# Mutating a minibinder against a bacterial MerR family transcriptional regulator

The target is a bacterial MerR family transcriptional regulator.

Target sequence: MHRRWTVGALSEMLGIAAPTLRTWERRYGVGPTFRTTGGHRRYTIIDADRVATMARFIEDGLSAHDAADRVKRLAPHELAAIVGSGPEGLRASGHEQAVFEILAGTKEFDAAKVQSVAENAIARFGIEEAWDEVIAPAMIEVGVQWADGRLGVASEHLVTAGILSALRAAAHEHPTRGPSRVVLACIEEEQHKLPIVALGAALAKRGHPWTELGARLPIESLEAFVTSSSPAAVFLWASYVGPSEEDLVRLESLGRSTRLLLGGTGWPDGMATSHSLSQAAAQLHEALSQPPTLMPWPNPMSSPRSKGPSPTSG

Starting binder: MSEEDREKERAFETFLSLMWAVEWMRANRDKLSPYMKRVLEKAEELLEIYEEFRRRRREEEEE

The predicted pose of the binder on its target:
């Protein structure tokens, strides 16, 4: 079960006139972020909290412009704390219940239950909130129980498989069409792809096609793909260890040909990385909003050249 | 490296793939529900266990 509101339903719930809600969306960008398969817009729980917080700030004396700017900088939990939307603890109870059910399914070796609970959490809370407050917490708990001997490695594999399936299903609920302008991959040293699968689901929900090249992608393969497809952005994940010094130099060079975005804790200190699934999705959305004709013509890789080594066909 | 050590390393790598959420929890620590505060505490403990595992492995390989 998921909570979604039309403008009219949210208007009734919060006591804010529907024309006001439409003006806040149009003028200040504070509005519904969910779109049904029929193309209808709906307020999520987070959207409702943002609207309620904006109303509270205006009531406290801020202009609509300043209130909108402030609510857009607040994290979902900060919004919830300010307005207390709905019964206190209802959202936390829903997160905790979903985590409990994932753990129960894991202990029962019921991958279908893990998948179903995760899918329902994504539908109810959205992929970004479900990642932060359901999926990751459930997997952290499995990790703790594994580390202290209460669960075996088969349980970790099962929960990971169920979550992966749920993320794939969530992406499928929002089919996209047309050529992909964004690439999602993990560096060659990285075998765990859940973050880029979650990011794909977040992009699908925003209507953006993507190409997932998966885990353990050799730098040569990434270079070849970028050369042949000229993506608007490439997102790379590294959580465990970063790329070699040689690969870092090659990635720096690649960043001159495409917008390169990084996530995970495996990158050297001082490199700019995304700090959340939401931030990564927003950064990719921004990159995809730029015109595709920003690159010079003709593309140097399409010209015969005798300078420097080129990738060779094997 | 022992099979047990390889299993530990794989499990820690799965945990590190969740660090986006751990970073989100850290940034929002004062606003977390009591349950989520316990989750964050468990994540921090697991990270400490991992860093000790990594330190011991590096020392053994540099011997």
């Amino acid at each position: 079960m998921h909570r979604r509101w039309t403008v009219g339903a949210l208007s009734e719930m919060l006591g804010i006139a529907a024309p006001t809600l439409r003006t806040w969306e149009r003028r200040y960008g504070v509005g519904p972020t969910f779109r049904t398969t029929g193309g209808h817009r709906r307020y999520t729980i987070i959207d409702a909290d943002r609207v309620a917080t904006m109303a509270r700030f205006i009531e406290d004396g801020l202009s609509a412009h300043d209130a909108a700017d402030r609510v857009k900088r607040l994290a979902p939990h900060e919004l919830a704390a300010i307005v207390g939307s709905g019964p206190e603890g209802l959202r936390a109870s829903g997160h905790e219940q979903a985590v409990f059910e994932i753990l129960a399914g894991t202990k029962e070796f019921d991958a279908a239950k893990v998948q179903s609970v995760a899918e329902n959490a994504i539908a109810r809370f959205g992929i970004e909130e479900a990642w932060d407050e359901v999926i990751a917490p459930a997997m952290i708990e499995v990790g703790v129980q594994w580390a202290d001997g209460r669960l075996g490695v088969a349980s970790e594999h099962l929960v990971t498989a169920g979550i992966l399936s749920a993320l794939r299903a969530a992406a499928h609920e929002h089919p996209t069409r047309g050529p992909s302008r964004v690439v999602l991959a993990c560096i060659e040293e990285e075998q765990h792809k859940l973050p880029i699968v979650a990011l794909g689901a977040a992009l699908a929900k925003r209507g953006h096609p993507w190409t997932e090249l998966g885990a353990r992608l050799p730098i040569e393969s990434l270079e070849a793909f970028v050369t042949s497809s000229s993506p608007a952005a490439v997102f790379l994940w590294a959580s465990y260890v970063g790329p070699s010094e040689e690969d870092l130099v090659r990635l720096e060079s690649l960043g001159r040909s495409t917008r390169l975005l990084l996530g995970g804790t495996g990158w050297p200190d001082g490199m700019a990385t995304s700090h959340s699934l939401s931030q990564a999705a927003a950064q990719l959305h921004e990159a995809l909003s730029q015109p595709p004709t920003l690159m010079p013509w003709p593309n140097p890789m399409s010209s015969p050249r005798s300078k420097g080594p080129s990738p060779t066909s094997g | 490296m022992s099979e047990e050590d390889r299993e530990k390393e794989r499990a820690f790598e799965t945990f590190l793939s969740l660090m986006w959420a751990v970073e989100w929890m850290r940034a929002n620590r004062d606003k977390l529900s009591p349950y989520m505060k316990r989750v964050l505490e468990k994540a921090e403990e697991l990270l400490e266990i991992y860093e000790e595992f990594r330190r011991r492995r590096r020392e053994e390989e540099e011997e």

All structures and binding outcomes here are computational predictions, and none comes from an experiment.

## F15Q + K31N

Q: What do F15Q + K31N do to the starting binder, our first template?

A: Computed binding goes down. In the binder's first helix, Phe15 rests against the target's Ile140, whereas Gln15 lies against Gly143 instead. Binder position 31 makes no lasting contact as either residue. Trading a hydrophobic ring for a polar amide is the likelier cost, and the template stays.

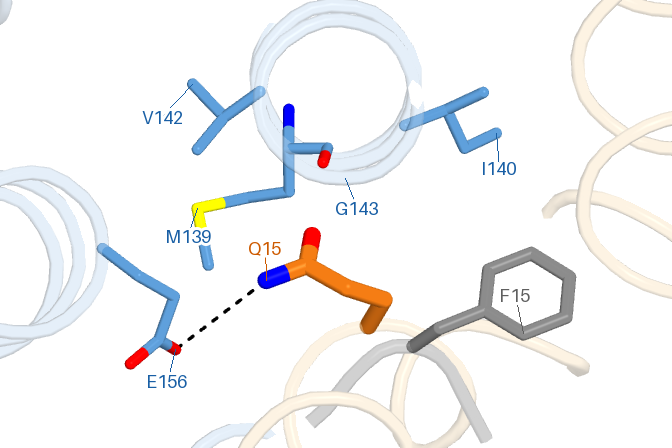
F15Q near the target's Met139, Ile140 and Gly143, with the old side chain in gray, the new one in orange and target residues in blue. The close-ups each come from a single predicted structure, whose polar contacts are dashed; the description keeps to bonds found in a majority of the models.

## E23D + R54N

Q: How does the template respond to E23D + R54N?

A: The pair is predicted to be harmless, though no improvement. The binder's Glu23 only grazes the target's Thr265, Ser274 and His275, and the shorter Asp23 still brushes His275. Position 54, on the binder's second helix, has no stable partner before or after. Neither site seems to contribute much here, and the template is unchanged.

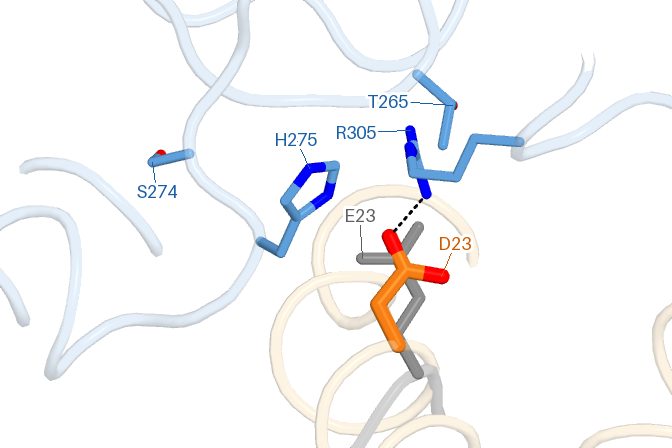
E23D beside the target's Thr265, Ser274 and His275.

## E13Q + R26W

Q: What comes of E13Q + R26W?

A: Computed binding goes up, and this mutant becomes the template. Like the glutamate before it, the binder's Gln13 hydrogen-bonds to the target's Gln191 and touches His192 and Tyr240, and it now also packs against Gln191. A neutral amide may sit more comfortably near the acidic target residue Glu190.

Binder position 26 has no persistent contact as arginine or tryptophan, while elsewhere the binder's Glu23 settles against the target's His275. The gain cannot be assigned to either mutation alone.

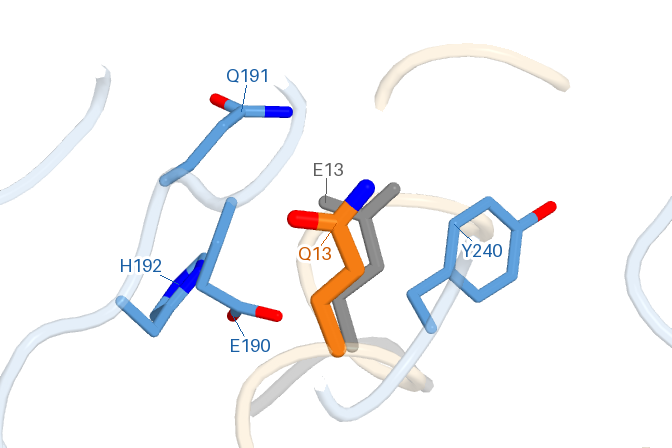
E13Q with the target's Glu190, Gln191, His192 and Tyr240.

## L18K + R54K

Q: Where do L18K + R54K leave the design?

A: They are predicted to be very harmful, so the template stands. The binder's Leu18 nestles among the target's Trp131, Ala136 and Met139. Lys18 keeps those neighbors and reaches Leu194 too, but it brings a charge into a hydrophobic patch, which probably costs more than the extra contact returns. Binder position 54 still has no regular partner.

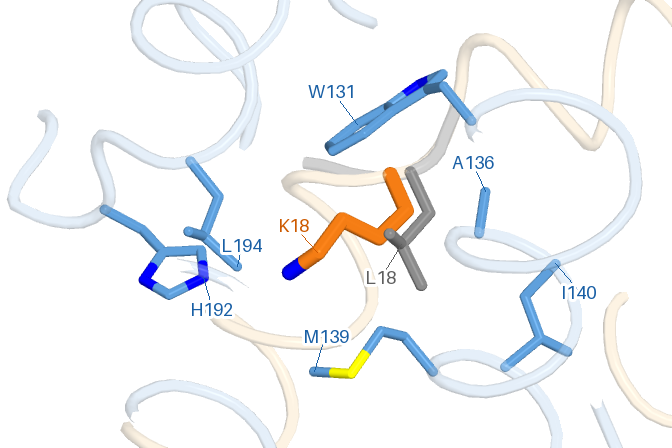
L18K among the target's Trp131, Ala136, Met139 and Leu194.

## F15Y + Y35V

Q: What happens with F15Y + Y35V?

A: Computed binding goes down sharply, and the mutant is dropped. In the template, the binder's Phe15 meets the target's Ile140, and its Tyr35, on the second helix, covers the target's Glu96 and Val99. The mutant cannot be placed reliably, so its contacts offer no explanation. The added hydroxyl at 15, the missing ring at 35 or both could be responsible.

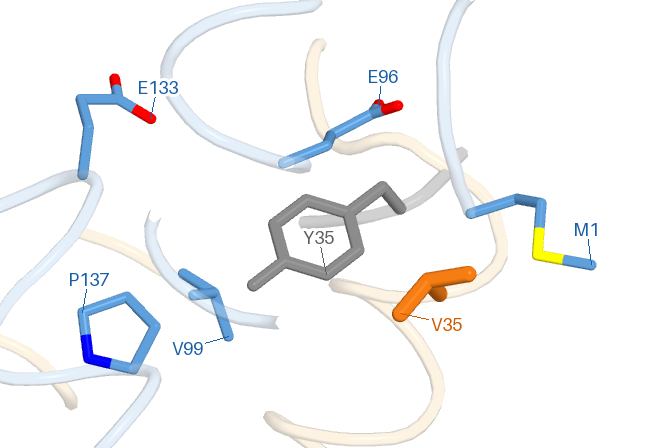
Y35V with the target's Glu96 and Val99.

## E23L + M25K

Q: How do E23L + M25K fare?

A: The prediction is that they are strongly harmful, and neither is kept. The binder's Glu23 hydrogen-bonds to the target's His275 in this template, a bond leucine cannot make. The binder's Met25 lies against the target's Pro137, but Lys25 turns to Asp132 and forms a salt bridge with Glu133. That charge pair apparently cannot make up for the lost hydrogen bond and nonpolar packing.

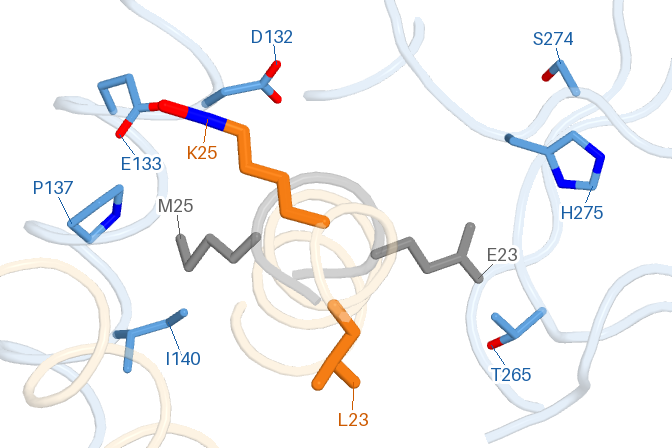
M25K and E23L with the target's Asp132, Glu133, Pro137 and His275.

## E9A + T14V

Q: What is the effect of E9A + T14V?

A: Computed binding holds about level, and the template remains. The binder's Glu9 hydrogen-bonds to the target's Tyr240, which Ala9 hardly reaches. The binder's Thr14 hydrogen-bonds to the target's Glu156 and His192, while the similarly shaped Val14 simply packs against both. These bonds seem dispensable, perhaps because polar groups must give up bonds to water to form them.

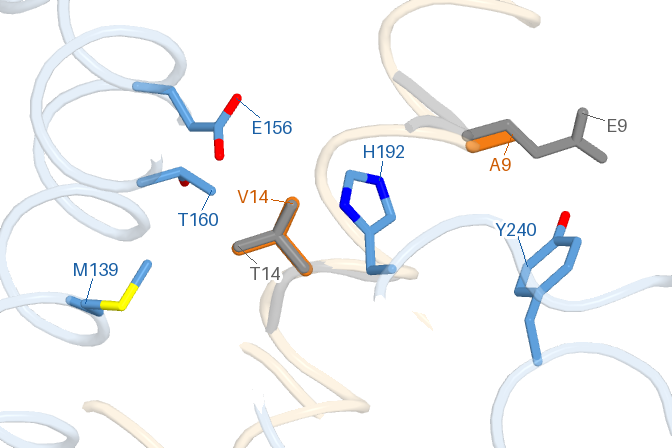
T14V and E9A near the target's Glu156, His192 and Tyr240.

## L18D + M19E

Q: What follows from L18D + M19E?

A: A large predicted drop in binding follows, so the template is retained. The binder's Asp18 hydrogen-bonds to the target's Trp131, but loses leucine's contact with Met139 and sits near the like charge of Asp132. The binder's Met19 touched the target's Thr265, and Glu19 adds Trp237, Ser239 and Tyr240.

The whole binder shifts, and its Trp20 leaves the target's Pro195. Two acids are probably too costly to bury in this largely nonpolar stretch.

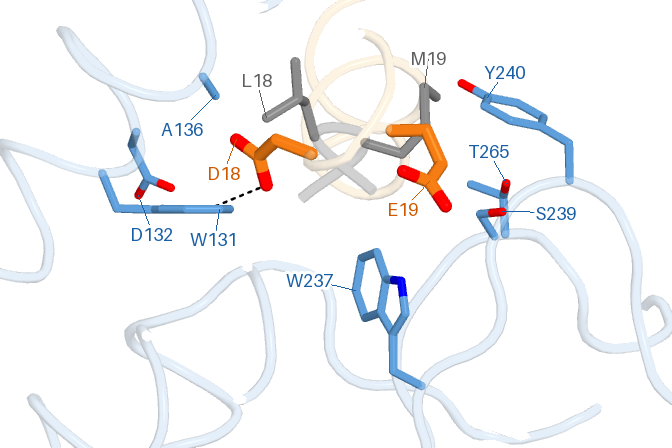
L18D and M19E with the target's Trp131, Asp132, Trp237 and Tyr240.

## A21V + Y35N

Q: What do A21V + Y35N bring?

A: Computed binding goes down steeply, and both are discarded. The binder's Ala21 just skims the target's Trp131, Asp132 and Ala136, while Val21 presses on Trp131 and Ala136. At binder position 35, asparagine gives up tyrosine's contact with the target's Val99 and scarcely reaches Glu96.

The binder moves, and its Trp20 loses a hydrogen bond to the target's Ser274. Valine may be wedging the surfaces apart, or the lost ring may have been an anchor.

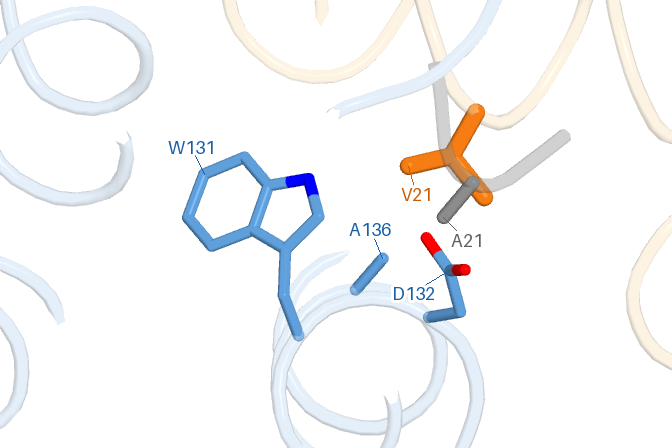
A21V against the target's Trp131, Asp132 and Ala136.

## R10V + S17P

Q: How does the design take R10V + S17P?

A: This pair is predicted to be highly harmful and is left behind. The binder's Arg10 lightly touches the target's Gln191 and His192, and Val10 only brushes Trp146. The binder's Pro17 keeps serine's contact with the target's Pro195 and adds His192, so these contacts explain little. Proline cannot donate a backbone hydrogen bond, however, and may strain the first helix in the middle of its binding face.

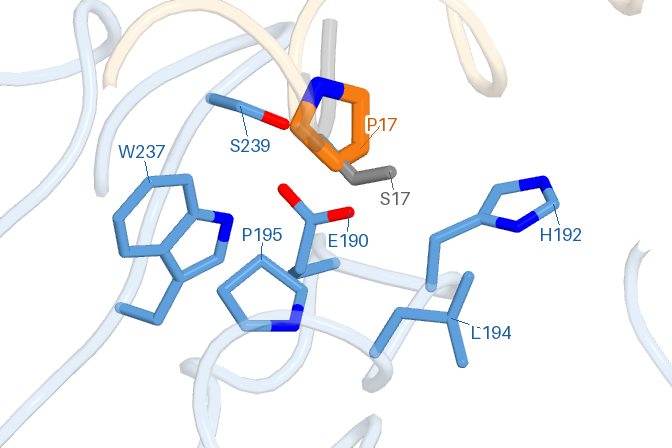
S17P beside the target's His192 and Pro195.

## R10H + Y35F

Q: What changes with R10H + Y35F?

A: The pair is predicted to be helpful, giving a new template. Where the binder's Arg10 made only glancing contact, His10 hydrogen-bonds to the target's Glu156 and His157 and packs against the latter. Its compact, polar ring seems well matched to those partners. The binder's Phe35 covers the target's Glu96 and Val99 as tyrosine did, so that packing needs no hydroxyl. Either mutation could contribute to the gain.

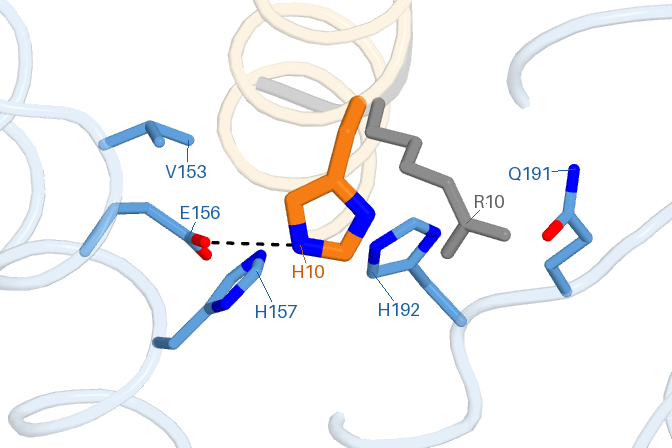
R10H with the target's Glu156, His157, Gln191 and His192.

## F35Y + A43Q

Q: What is the outcome of F35Y + A43Q?

A: Computed binding goes down a long way, and the template is kept. Restored to tyrosine, binder residue 35 touches the target's Glu96 but no longer Val99. The binder's Gln43 meets the target's Ile140 as alanine did, now with a larger, polar side chain. Since earlier templates accommodated Tyr35, crowding by Gln43 is a reasonable suspect, though it is never tested alone.

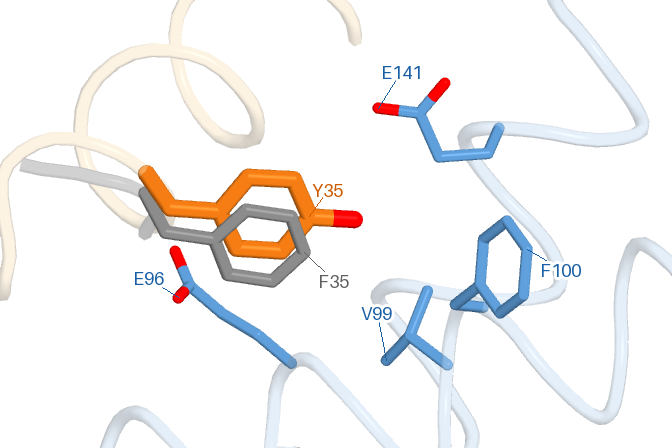
F35Y near the target's Glu96, Val99 and Phe100.

## L18A + W26L

Q: How do L18A + W26L compare with the template?

A: They are predicted to be harmful and are not adopted. The binder's Ala18 touches the target's Ala136 and Ile140 but loses leucine's reach to Trp131 and Met139. Binder position 26 has no settled contact either way. Together with the lysine and aspartate mutants, this suggests that position 18 needs both nonpolar character and enough bulk to fill its patch.

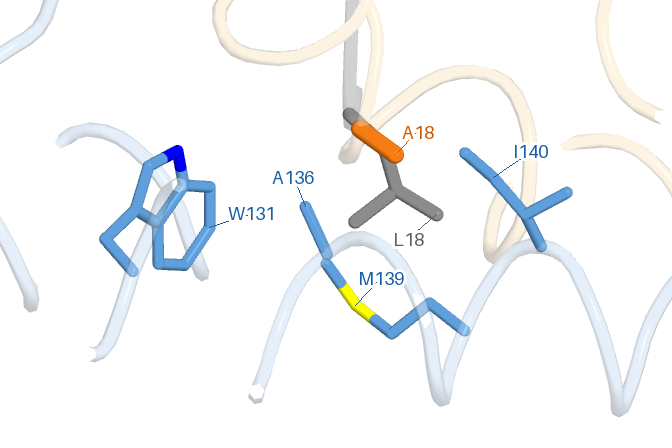
L18A among the target's Trp131, Ala136, Met139 and Ile140.

## A21R + E23K

Q: What results from A21R + E23K?

A: In the prediction they are severely harmful, so the template carries on. The binder's Arg21 forms salt bridges with the target's Asp132 and Glu133, where alanine had little contact. Its Lys23, however, loses glutamate's hydrogen bond and packing with the target's His275. That loss may matter, as may bulk at position 21. Again, new salt bridges to this acidic pair do not secure a predicted gain.

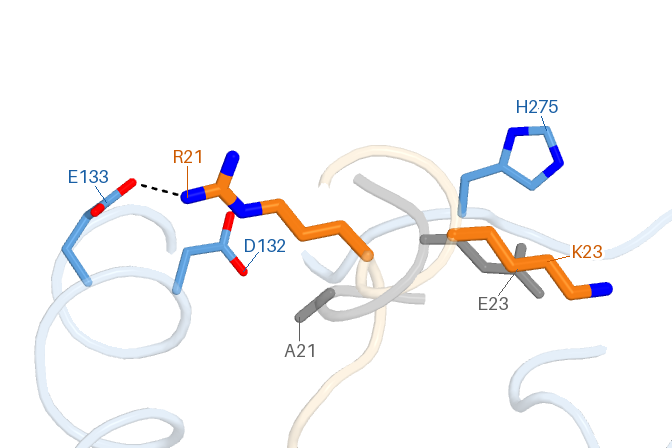
A21R and E23K with the target's Asp132, Glu133 and His275, the old binder overlaid on the new pose.

## E9Y + L40F

Q: Where does E9Y + L40F take the design?

A: Computed binding goes down heavily, and the mutant is set aside. The binder's Glu9 was bonded to the target's Tyr240, whereas Tyr9 lies against Ile140. Binder position 40 has no sustained target contact as either residue.

E9A + T14V lost the same hydrogen bond harmlessly, so that loss is probably not the explanation. The large rings may instead disturb how the binder sits or how its helices pack together.

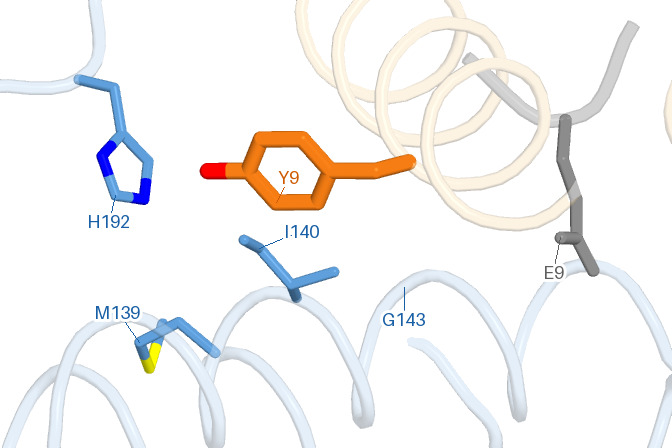
E9Y near the target's Met139, Ile140 and Gly143, the old binder overlaid on the new pose.

## K8A + I49L

Q: What do K8A + I49L do?

A: Computed binding goes up, and the mutant takes over as template. The binder's Ala8 packs against the target's Trp146 as lysine did, and the neighboring binder residue Glu7 gains a hydrogen bond to that tryptophan. Binder position 49 only skims the target's Ala147 before and after.

A small side chain may let the helix settle against Trp146. Both new residues also favor helices, so some benefit could come from the binder's own fold, and the two mutations cannot be separated.

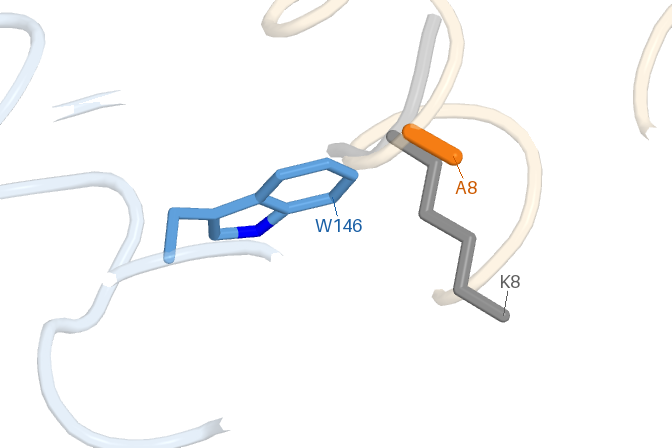
K8A against the target's Trp146.

## E23Q + M36Q

Q: How do E23Q + M36Q turn out?

A: They are predicted to be very harmful, leaving the template in place. The binder's Gln23 keeps the hydrogen bond to the target's His275 and adds contact with Thr265. The binder's Met36 packed against the target's Glu133 and Pro137, but Gln36 makes only a hydrogen bond to Glu133. Lost nonpolar cover over Pro137 is a plausible cause, although the charge at position 23 could matter too.

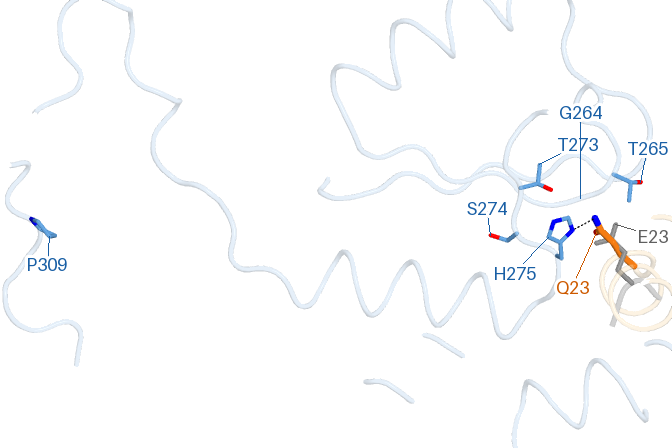
E23Q with the target's Thr265, Ser274 and His275.

## What the target wants from a binder

The best design carries K8A + R10H + E13Q + R26W + Y35F + I49L. Its computed binding is far above that of the starting binder, and its interface is predicted with confidence.

Final binder: MSEEDREAEHAFQTFLSLMWAVEWMWANRDKLSPFMKRVLEKAEELLELYEEFRRRRREEEEE

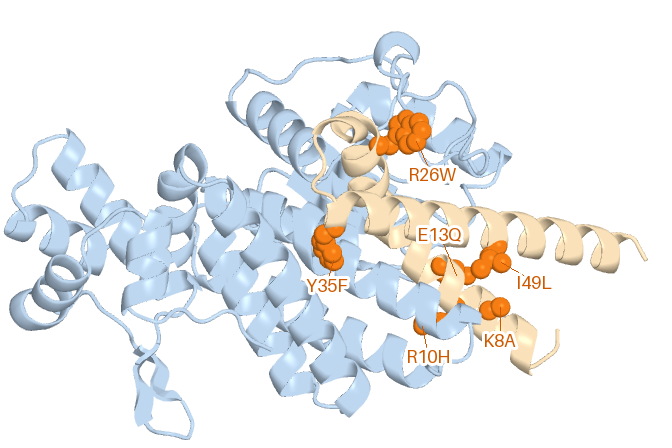
The final complex, with the target in pale blue, the binder in pale orange and side chains that differ from the start as orange spheres.

The predictions favor a hydrophobic center on the binder's first helix: Phe15 against the target's Ile140, and Leu18 against Trp131, Ala136 and Met139. The binder's Trp20, never mutated, lies in a broad pocket that includes the target's Pro195, Phe235, Trp237 and Leu277, and hydrogen-bonds to Ser274.

Around that center, they favor methionines at binder positions 25 and 36 over the target's Pro137, an aromatic ring at 35 over Val99, and small residues at 8, 21 and 43. The preferred polar pairings, binder first, are His10 with Glu156 and His157, Gln13 with His192, and Glu23 with His275. The side-chain hydrogen bonds from binder positions 9 and 14 appear optional.

The predictions disfavor charge or lost bulk at binder position 18, proline within the first helix, and trading nonpolar packing for a salt bridge or hydrogen bond. Because every mutant carries two mutations, these preferences for individual positions remain inferences.